Engineer: The target is an enamine/imine deaminase from saccharomyceta: MSDFSIVLTKDAPAPVGPYSQAIKTPSAIYCSGQIPLTPEGTLLEGTIGELTEQCCKNLSAVLKEAGSSIQKVVKVNIFLASMDDFAAMNVEYEKWFTHKPARSCVAVKTLPKNVTVEIEAIALP

The starting binder is a nanobody: EVQLVESGGGLVKPGGSLRLSCAASGFTFSGYTMAWFRQAPGKEREFVSKIFRKGLTYYADSVKGRFTISRDNAKNSLYLQMNSLRAEDTAVYYCARRVIEDGKPRNIWGQGTLVTVSS

The two are predicted to dock like this:
């Protein structure tokens, strides 16, 4: 008997590597980082707010498939290409995470596909 | 299949106006940044304007104040209102859907519509 299940939905971008969209355990749902891909696999050009929105839409779809929601997220990690985008990212982010989960936000040297934002989350079942 | 079909080009005198339209199909129009480019005879294709999903606009310096980009998501249409036209605006104008590929913008192009500004 497995202690976890693999989460997969067509309403979020398909995995493009050796990972699952999320892993659901009895105590928590661990979501992979989302970049601004559409569910069809197209990478968006947009403002940082629009890119953040797409990341959040992807997380929301994965969490819904797992039987959870954005409002049950307890930890978020945000990876930016530059901290110059911090304020504008927050404007969109706060529309999604109104319950203010624990968070880290850092700038990194590079991100997958040279995107400017990636967001991962951990949620309760 | 992604399709972009431009219209509204033609012959116009300097100082005149034209409105270009681009009918889009084969994708969720409201989800993409859209742009206009133009190509004058013997020159490289150049950026004219873009409009983000939520309506923020950008213009090349050469057209700022004279051209206005807009979109109607309900009609899957992109527009370019061109005022105070000059001879140097003569070009084939292309509608483009903007995506990112490996960190760089990539355009999916329409067929183009010819604008000629001449006395």

How does it sit?

Analyst: Every structure and binding effect here is predicted by computation rather than measured. Numbering is sequential along each chain, with no antibody scheme.

The binder's T33, K50 and R98 gather around E45 in a target loop, the latter two forming salt bridges. In CDR2, R53 and K54 meet the target's helical E50 and E53, while F52 rests against target G46 and T47. Y32 in CDR1 covers target T42 and L44, and CDR3 makes backbone hydrogen bonds to target L43 and K113. Each mutant is ranked against the parent, the best design so far.

Engineer: What does I100M do in the binder's CDR3?

Analyst: I100 lies against target L43 and E45 and shares a backbone hydrogen bond with L43. The substitution is predicted to boost binding greatly, and this mutant becomes the parent. Methionine keeps those contacts and also reaches target L44. Its longer, unbranched side chain may fit the loop more easily.

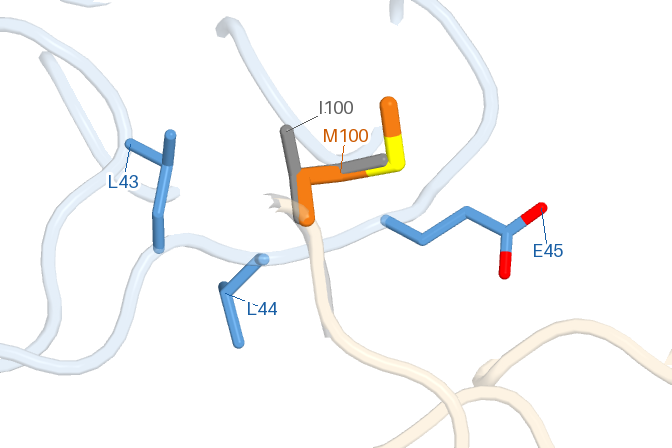
I100M beside target L43, L44 and E45, with the old side chain gray, the new one orange and target residues blue. Throughout, dashed lines are the polar contacts of just the one model drawn; only those that persist from model to model count as bonds in the text.

Engineer: And K54N in CDR2?

Analyst: In this parent, K54 forms salt bridges with target E53 and E92, sits near the like-charged K95, and holds E50 through packing and a backbone hydrogen bond. The predicted loss is large, so the parent stays. The mutant has no reliable modelled placement, but removing a positive charge from this acidic patch is a plausible cause.

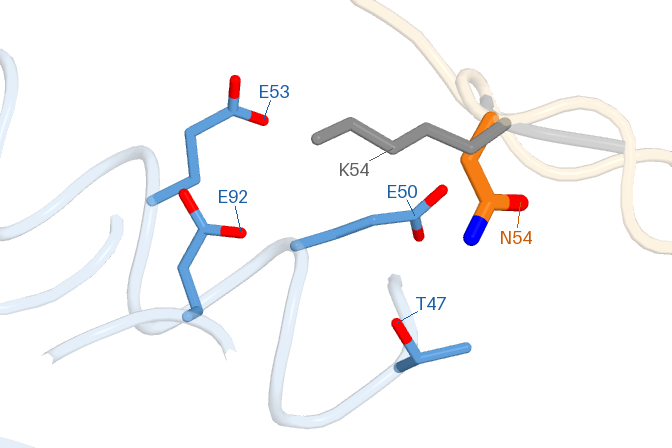
K54N with target T47, E50, E53 and E92.

Engineer: What about K54S/R98K/V99R?

Analyst: Besides K54's contacts with that patch, R98 packs and pairs with target E45, and V99 touches target T42. Together the substitutions are predicted to diminish binding sharply, and none is kept. No dependable pose emerges. Disrupted salt bridges may contribute, but no single change can be blamed.

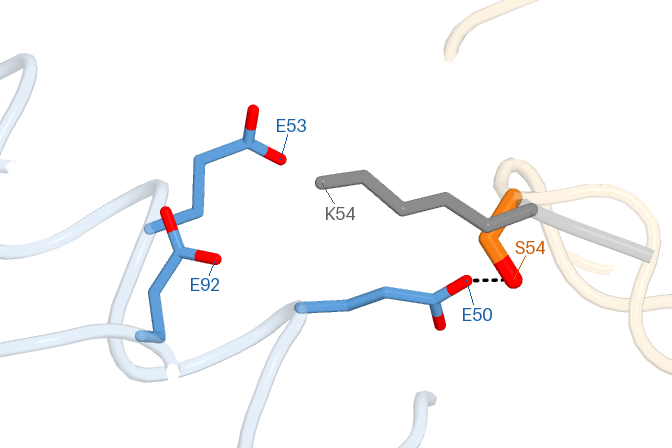
K54S with target E50, E53 and E92.

Engineer: How does M100V compare?

Analyst: M100 spans target L43, L44 and E45, with its backbone bonded to L43. Valine brings a predicted loss, so methionine stays. The same contacts persist and therefore don't explain the difference. Valine, like isoleucine, branches close to the backbone, which may suit this site poorly.

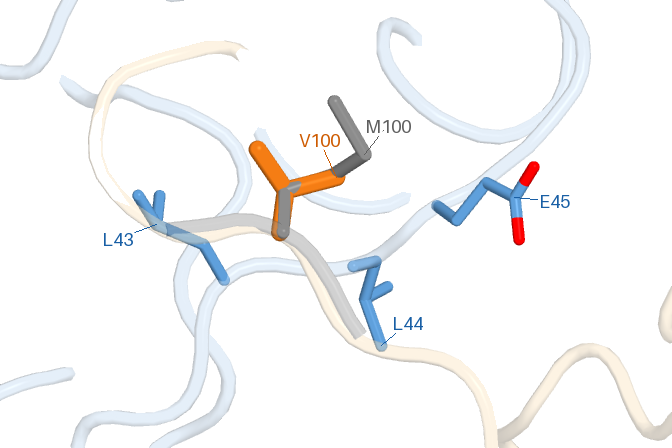
M100V against target L43, L44 and E45.

Engineer: What happens with R98F in CDR3?

Analyst: R98 rests against target E45 and forms a salt bridge with it. A large predicted loss follows, and arginine is retained. The binder can't be placed with confidence, perhaps because phenylalanine offers the glutamate neither charge nor hydrogen bonds.

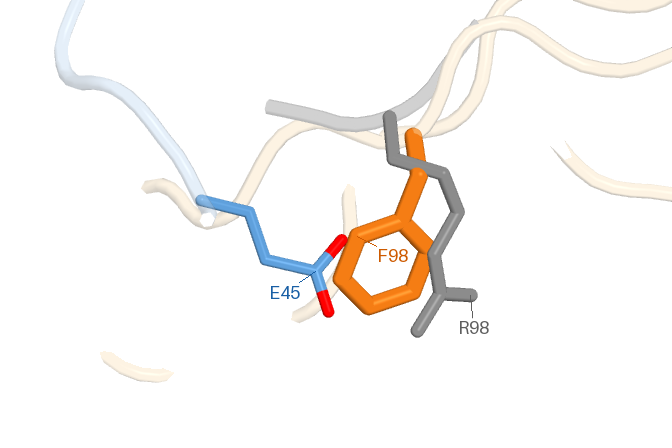
R98F laid onto the parent's pose, with target E45.

Engineer: And G31Y in CDR1?

Analyst: G31 only grazes target L44. Tyrosine is predicted to boost binding, making I100M/G31Y the parent. The ring settles against target T38 and P39, and the binder's Y32 now meets T38 too. It probably covers surface that glycine leaves unused.

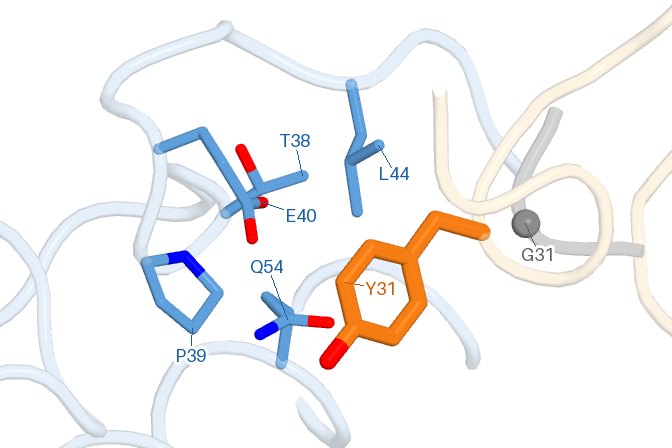
G31Y with target T38, P39, E40, L44 and Q54.

Engineer: What does R98F do on this parent?

Analyst: R98 still has its packing and salt bridge with target E45. Again the substitution is predicted to diminish binding greatly and is dropped. There is no trustworthy pose, suggesting that added CDR1 packing cannot make up for the missing arginine.

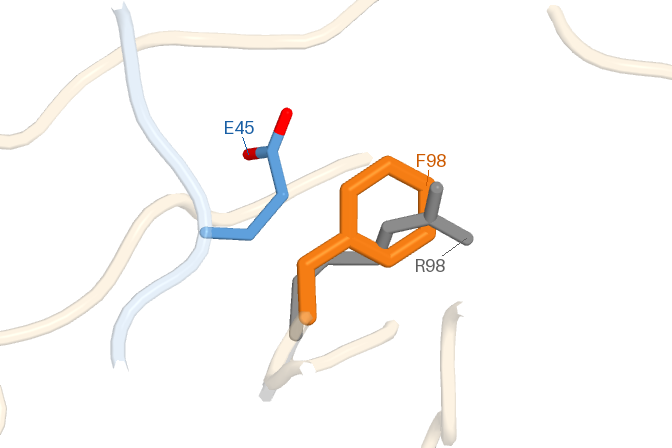
R98F beside target E45.

Engineer: How about T28L/R53K/R98G?

Analyst: T28 in CDR1 scarcely meets target E40. R53 packs and hydrogen-bonds with target E50, pairs with E53, bonds to Q54 and lies near the positive K57. R98 holds target E45. This mutant shows a large predicted loss, leaving the parent unchanged. Its placement is uncertain. Losing R98's salt bridge could be enough, but the three effects can't be separated.

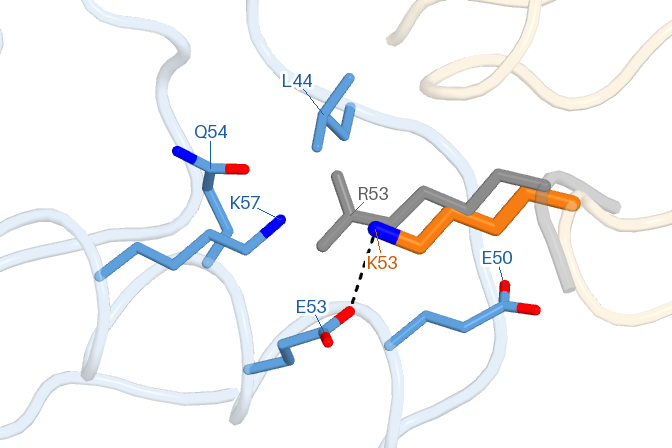
R53K with target L44, E50, E53, Q54 and K57.

Engineer: What about M100W?

Analyst: M100 lies along target L43 to E45, with the backbone bond to L43. Predicted binding is about the same, and methionine remains. Tryptophan keeps target L43 and E45, gives up L44 and hydrogen-bonds to the backbone of N114. The binder's P105 gains contact with target E45 while F52 loses it. These trades may cancel, and there seems to be room for bulk farther from the backbone.

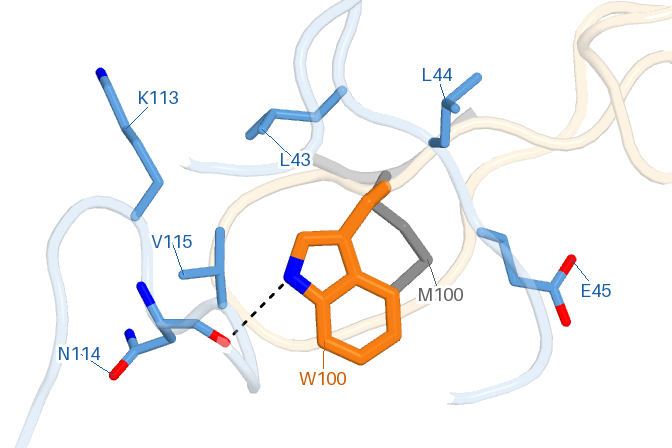
M100W with target L43, L44, E45, K113, N114 and V115.

Engineer: And G103Q, farther along CDR3?

Analyst: G103 makes a backbone-to-backbone hydrogen bond with target K113. Glutamine carries a large predicted loss, so glycine stays. The new side chain touches target N114, but the K113 bond disappears, as do M100's contact with target L44 and D102's bond to target N114. Glycine probably permits a loop shape that glutamine disturbs.

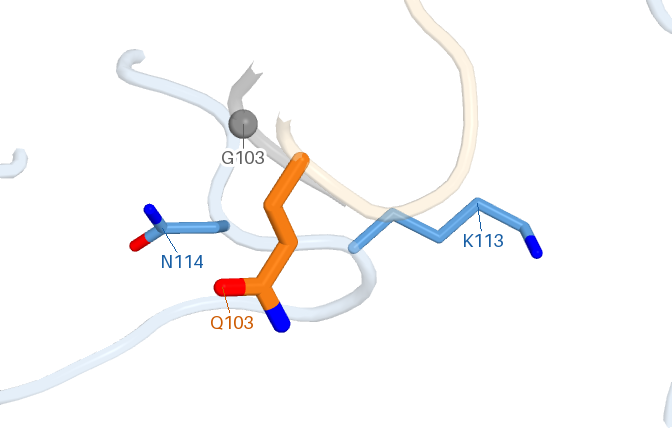
G103Q beside target K113 and N114.

Engineer: What does K50D do in CDR2?

Analyst: The binder's K50 forms a salt bridge with target E45. Aspartate is predicted to diminish binding severely and isn't kept. No convincing pose is found. The charge reversal likely turns attraction to that glutamate into repulsion.

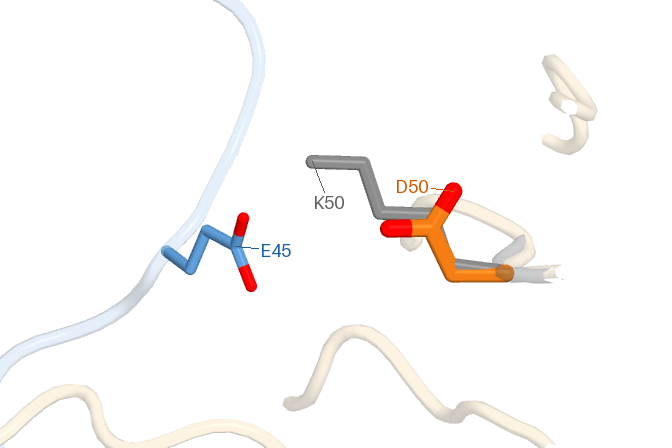
K50D laid onto the parent's pose, with target E45.

Engineer: And L56Y, in the same loop?

Analyst: L56 just brushes target T47. The result is a predicted loss, so leucine stays. Tyrosine packs against T47, and the binder's T28 and Y32 gain hydrogen bonds to target E40. These added contacts don't account for the poorer ranking.

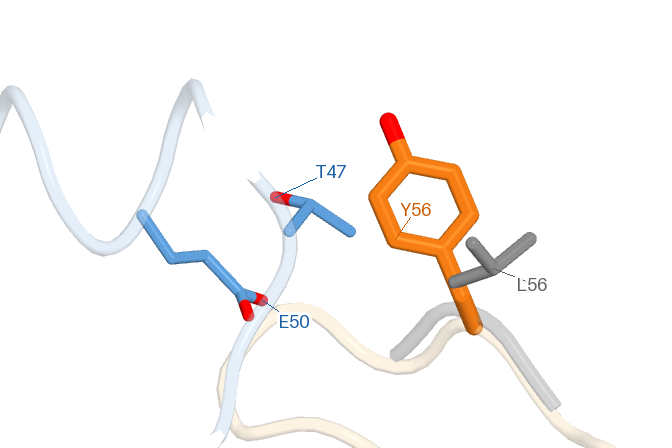
L56Y with target T47 and E50.

Engineer: How does K54N fare with Y31 present?

Analyst: Here K54 holds target E50, pairs with E53 and sits near K95, without the E92 bridge. There is a predicted loss, milder than before, and lysine is retained. Asparagine preserves the E50 contacts but loses the salt bridge. The binder's T28 and Y32 gain bonds to target E40, while F52 leaves target E45. The missing charge again seems the likeliest cause.

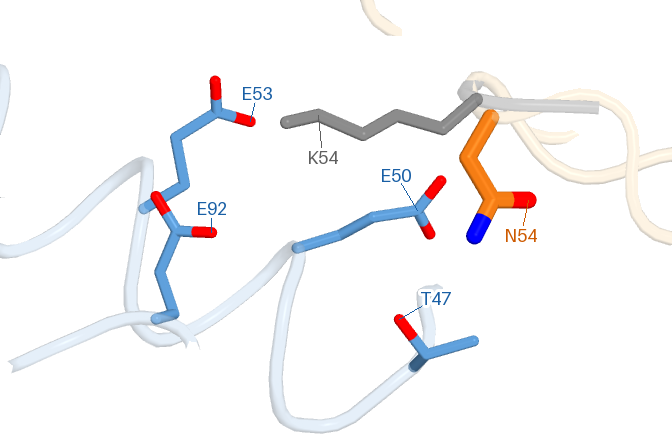
K54N beside target T47, E50, E53 and E92.

Engineer: What about D102N in CDR3?

Analyst: D102 hydrogen-bonds to target N114. Predicted binding is essentially unchanged, and the parent stands. Asparagine also bonds to N114, suggesting that the negative charge matters little here.

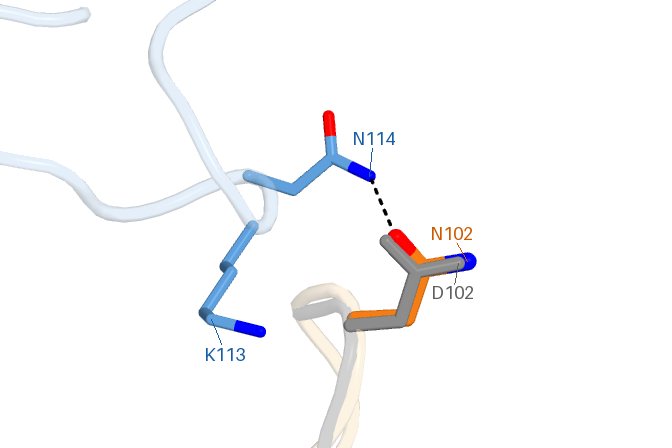
D102N with target K113 and N114.

Engineer: And Y31K?

Analyst: Y31 rests on target T38 and P39. Lysine gives a large predicted loss and is set aside. It only skims target E40 and L44, while the binder's Y32 loses target T38 and R53 loses its bond to target Q54. A charged tip seems a poor replacement for the ring's packing surface.

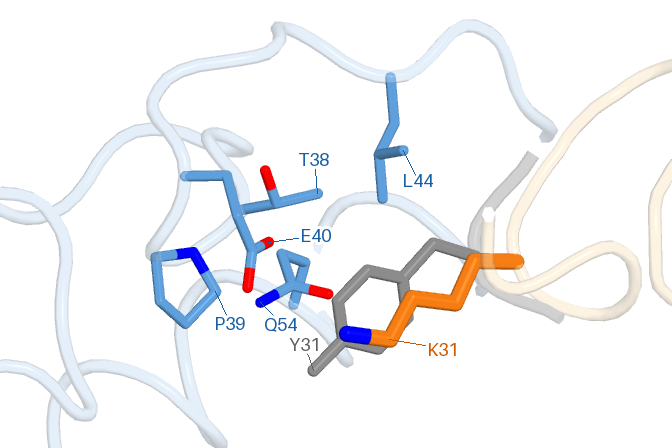
Y31K with target T38, P39, E40, L44 and Q54.

Engineer: What does Y31M/V99E/D102Q do?

Analyst: Y31 covers target T38 and P39, V99 touches target T42, and D102 bonds to target N114. The combination brings a predicted gain and becomes the parent. M31 keeps T38, E99 keeps T42, and Q102 bonds to N114 through its own backbone. Y32 loses target T38 and M100 loses target L44, so the contacts offer no clear explanation, and no one substitution can take the credit.

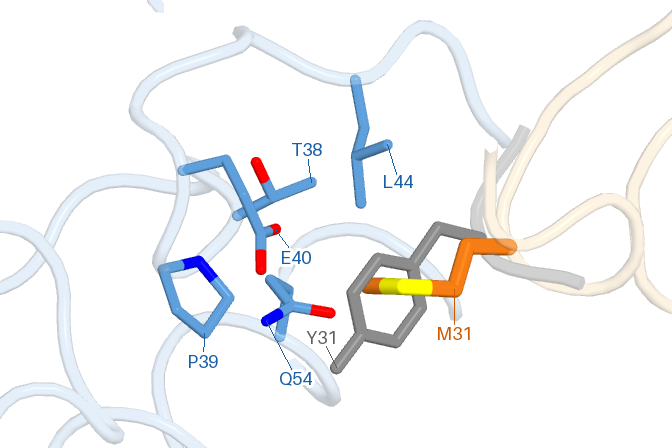
Y31M with target T38, P39, E40, L44 and Q54.

Engineer: Which design ranks highest overall?

Analyst: Relative to the start it is G31M/V99E/I100M/D102Q, with a large predicted gain and a confidently modelled interface: EVQLVESGGGLVKPGGSLRLSCAASGFTFSMYTMAWFRQAPGKEREFVSKIFRKGLTYYADSVKGRFTISRDNAKNSLYLQMNSLRAEDTAVYYCARREMEQGKPRNIWGQGTLVTVSS

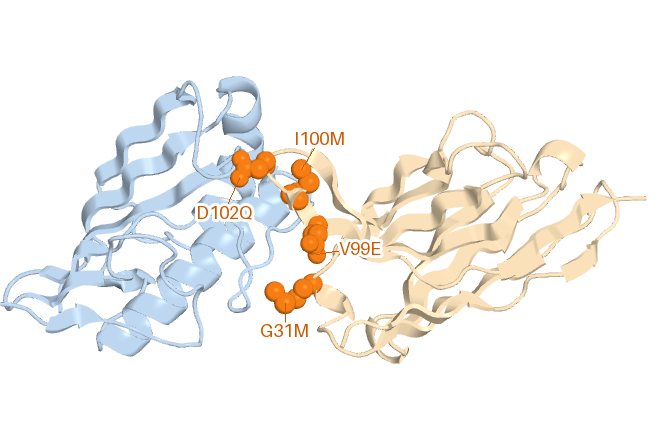
The whole final complex, with the target pale blue, the binder pale orange and side chains that differ from the start as orange spheres.

Engineer: So what does this target want from a binder?

Analyst: The predictions favor positive side chains facing its glutamates: binder K50 and R98 at target E45, and K54 at target E53. R53 joins that acidic patch, though it is never changed alone. Around these, they favor methionine or tryptophan at binder position 100, an uncharged packing residue such as tyrosine or methionine at 31, and glycine at 103 for the backbone bond to target K113. Position 102 accepts polar residues that bond to target N114. M31, E99 and Q102 are supported only as a set.

The predictions argue against removing or reversing those positive charges, against isoleucine or valine at 100, and against lysine at 31, tyrosine at 56 or glutamine at 103. Extra contacts alone are no assurance of better predicted binding.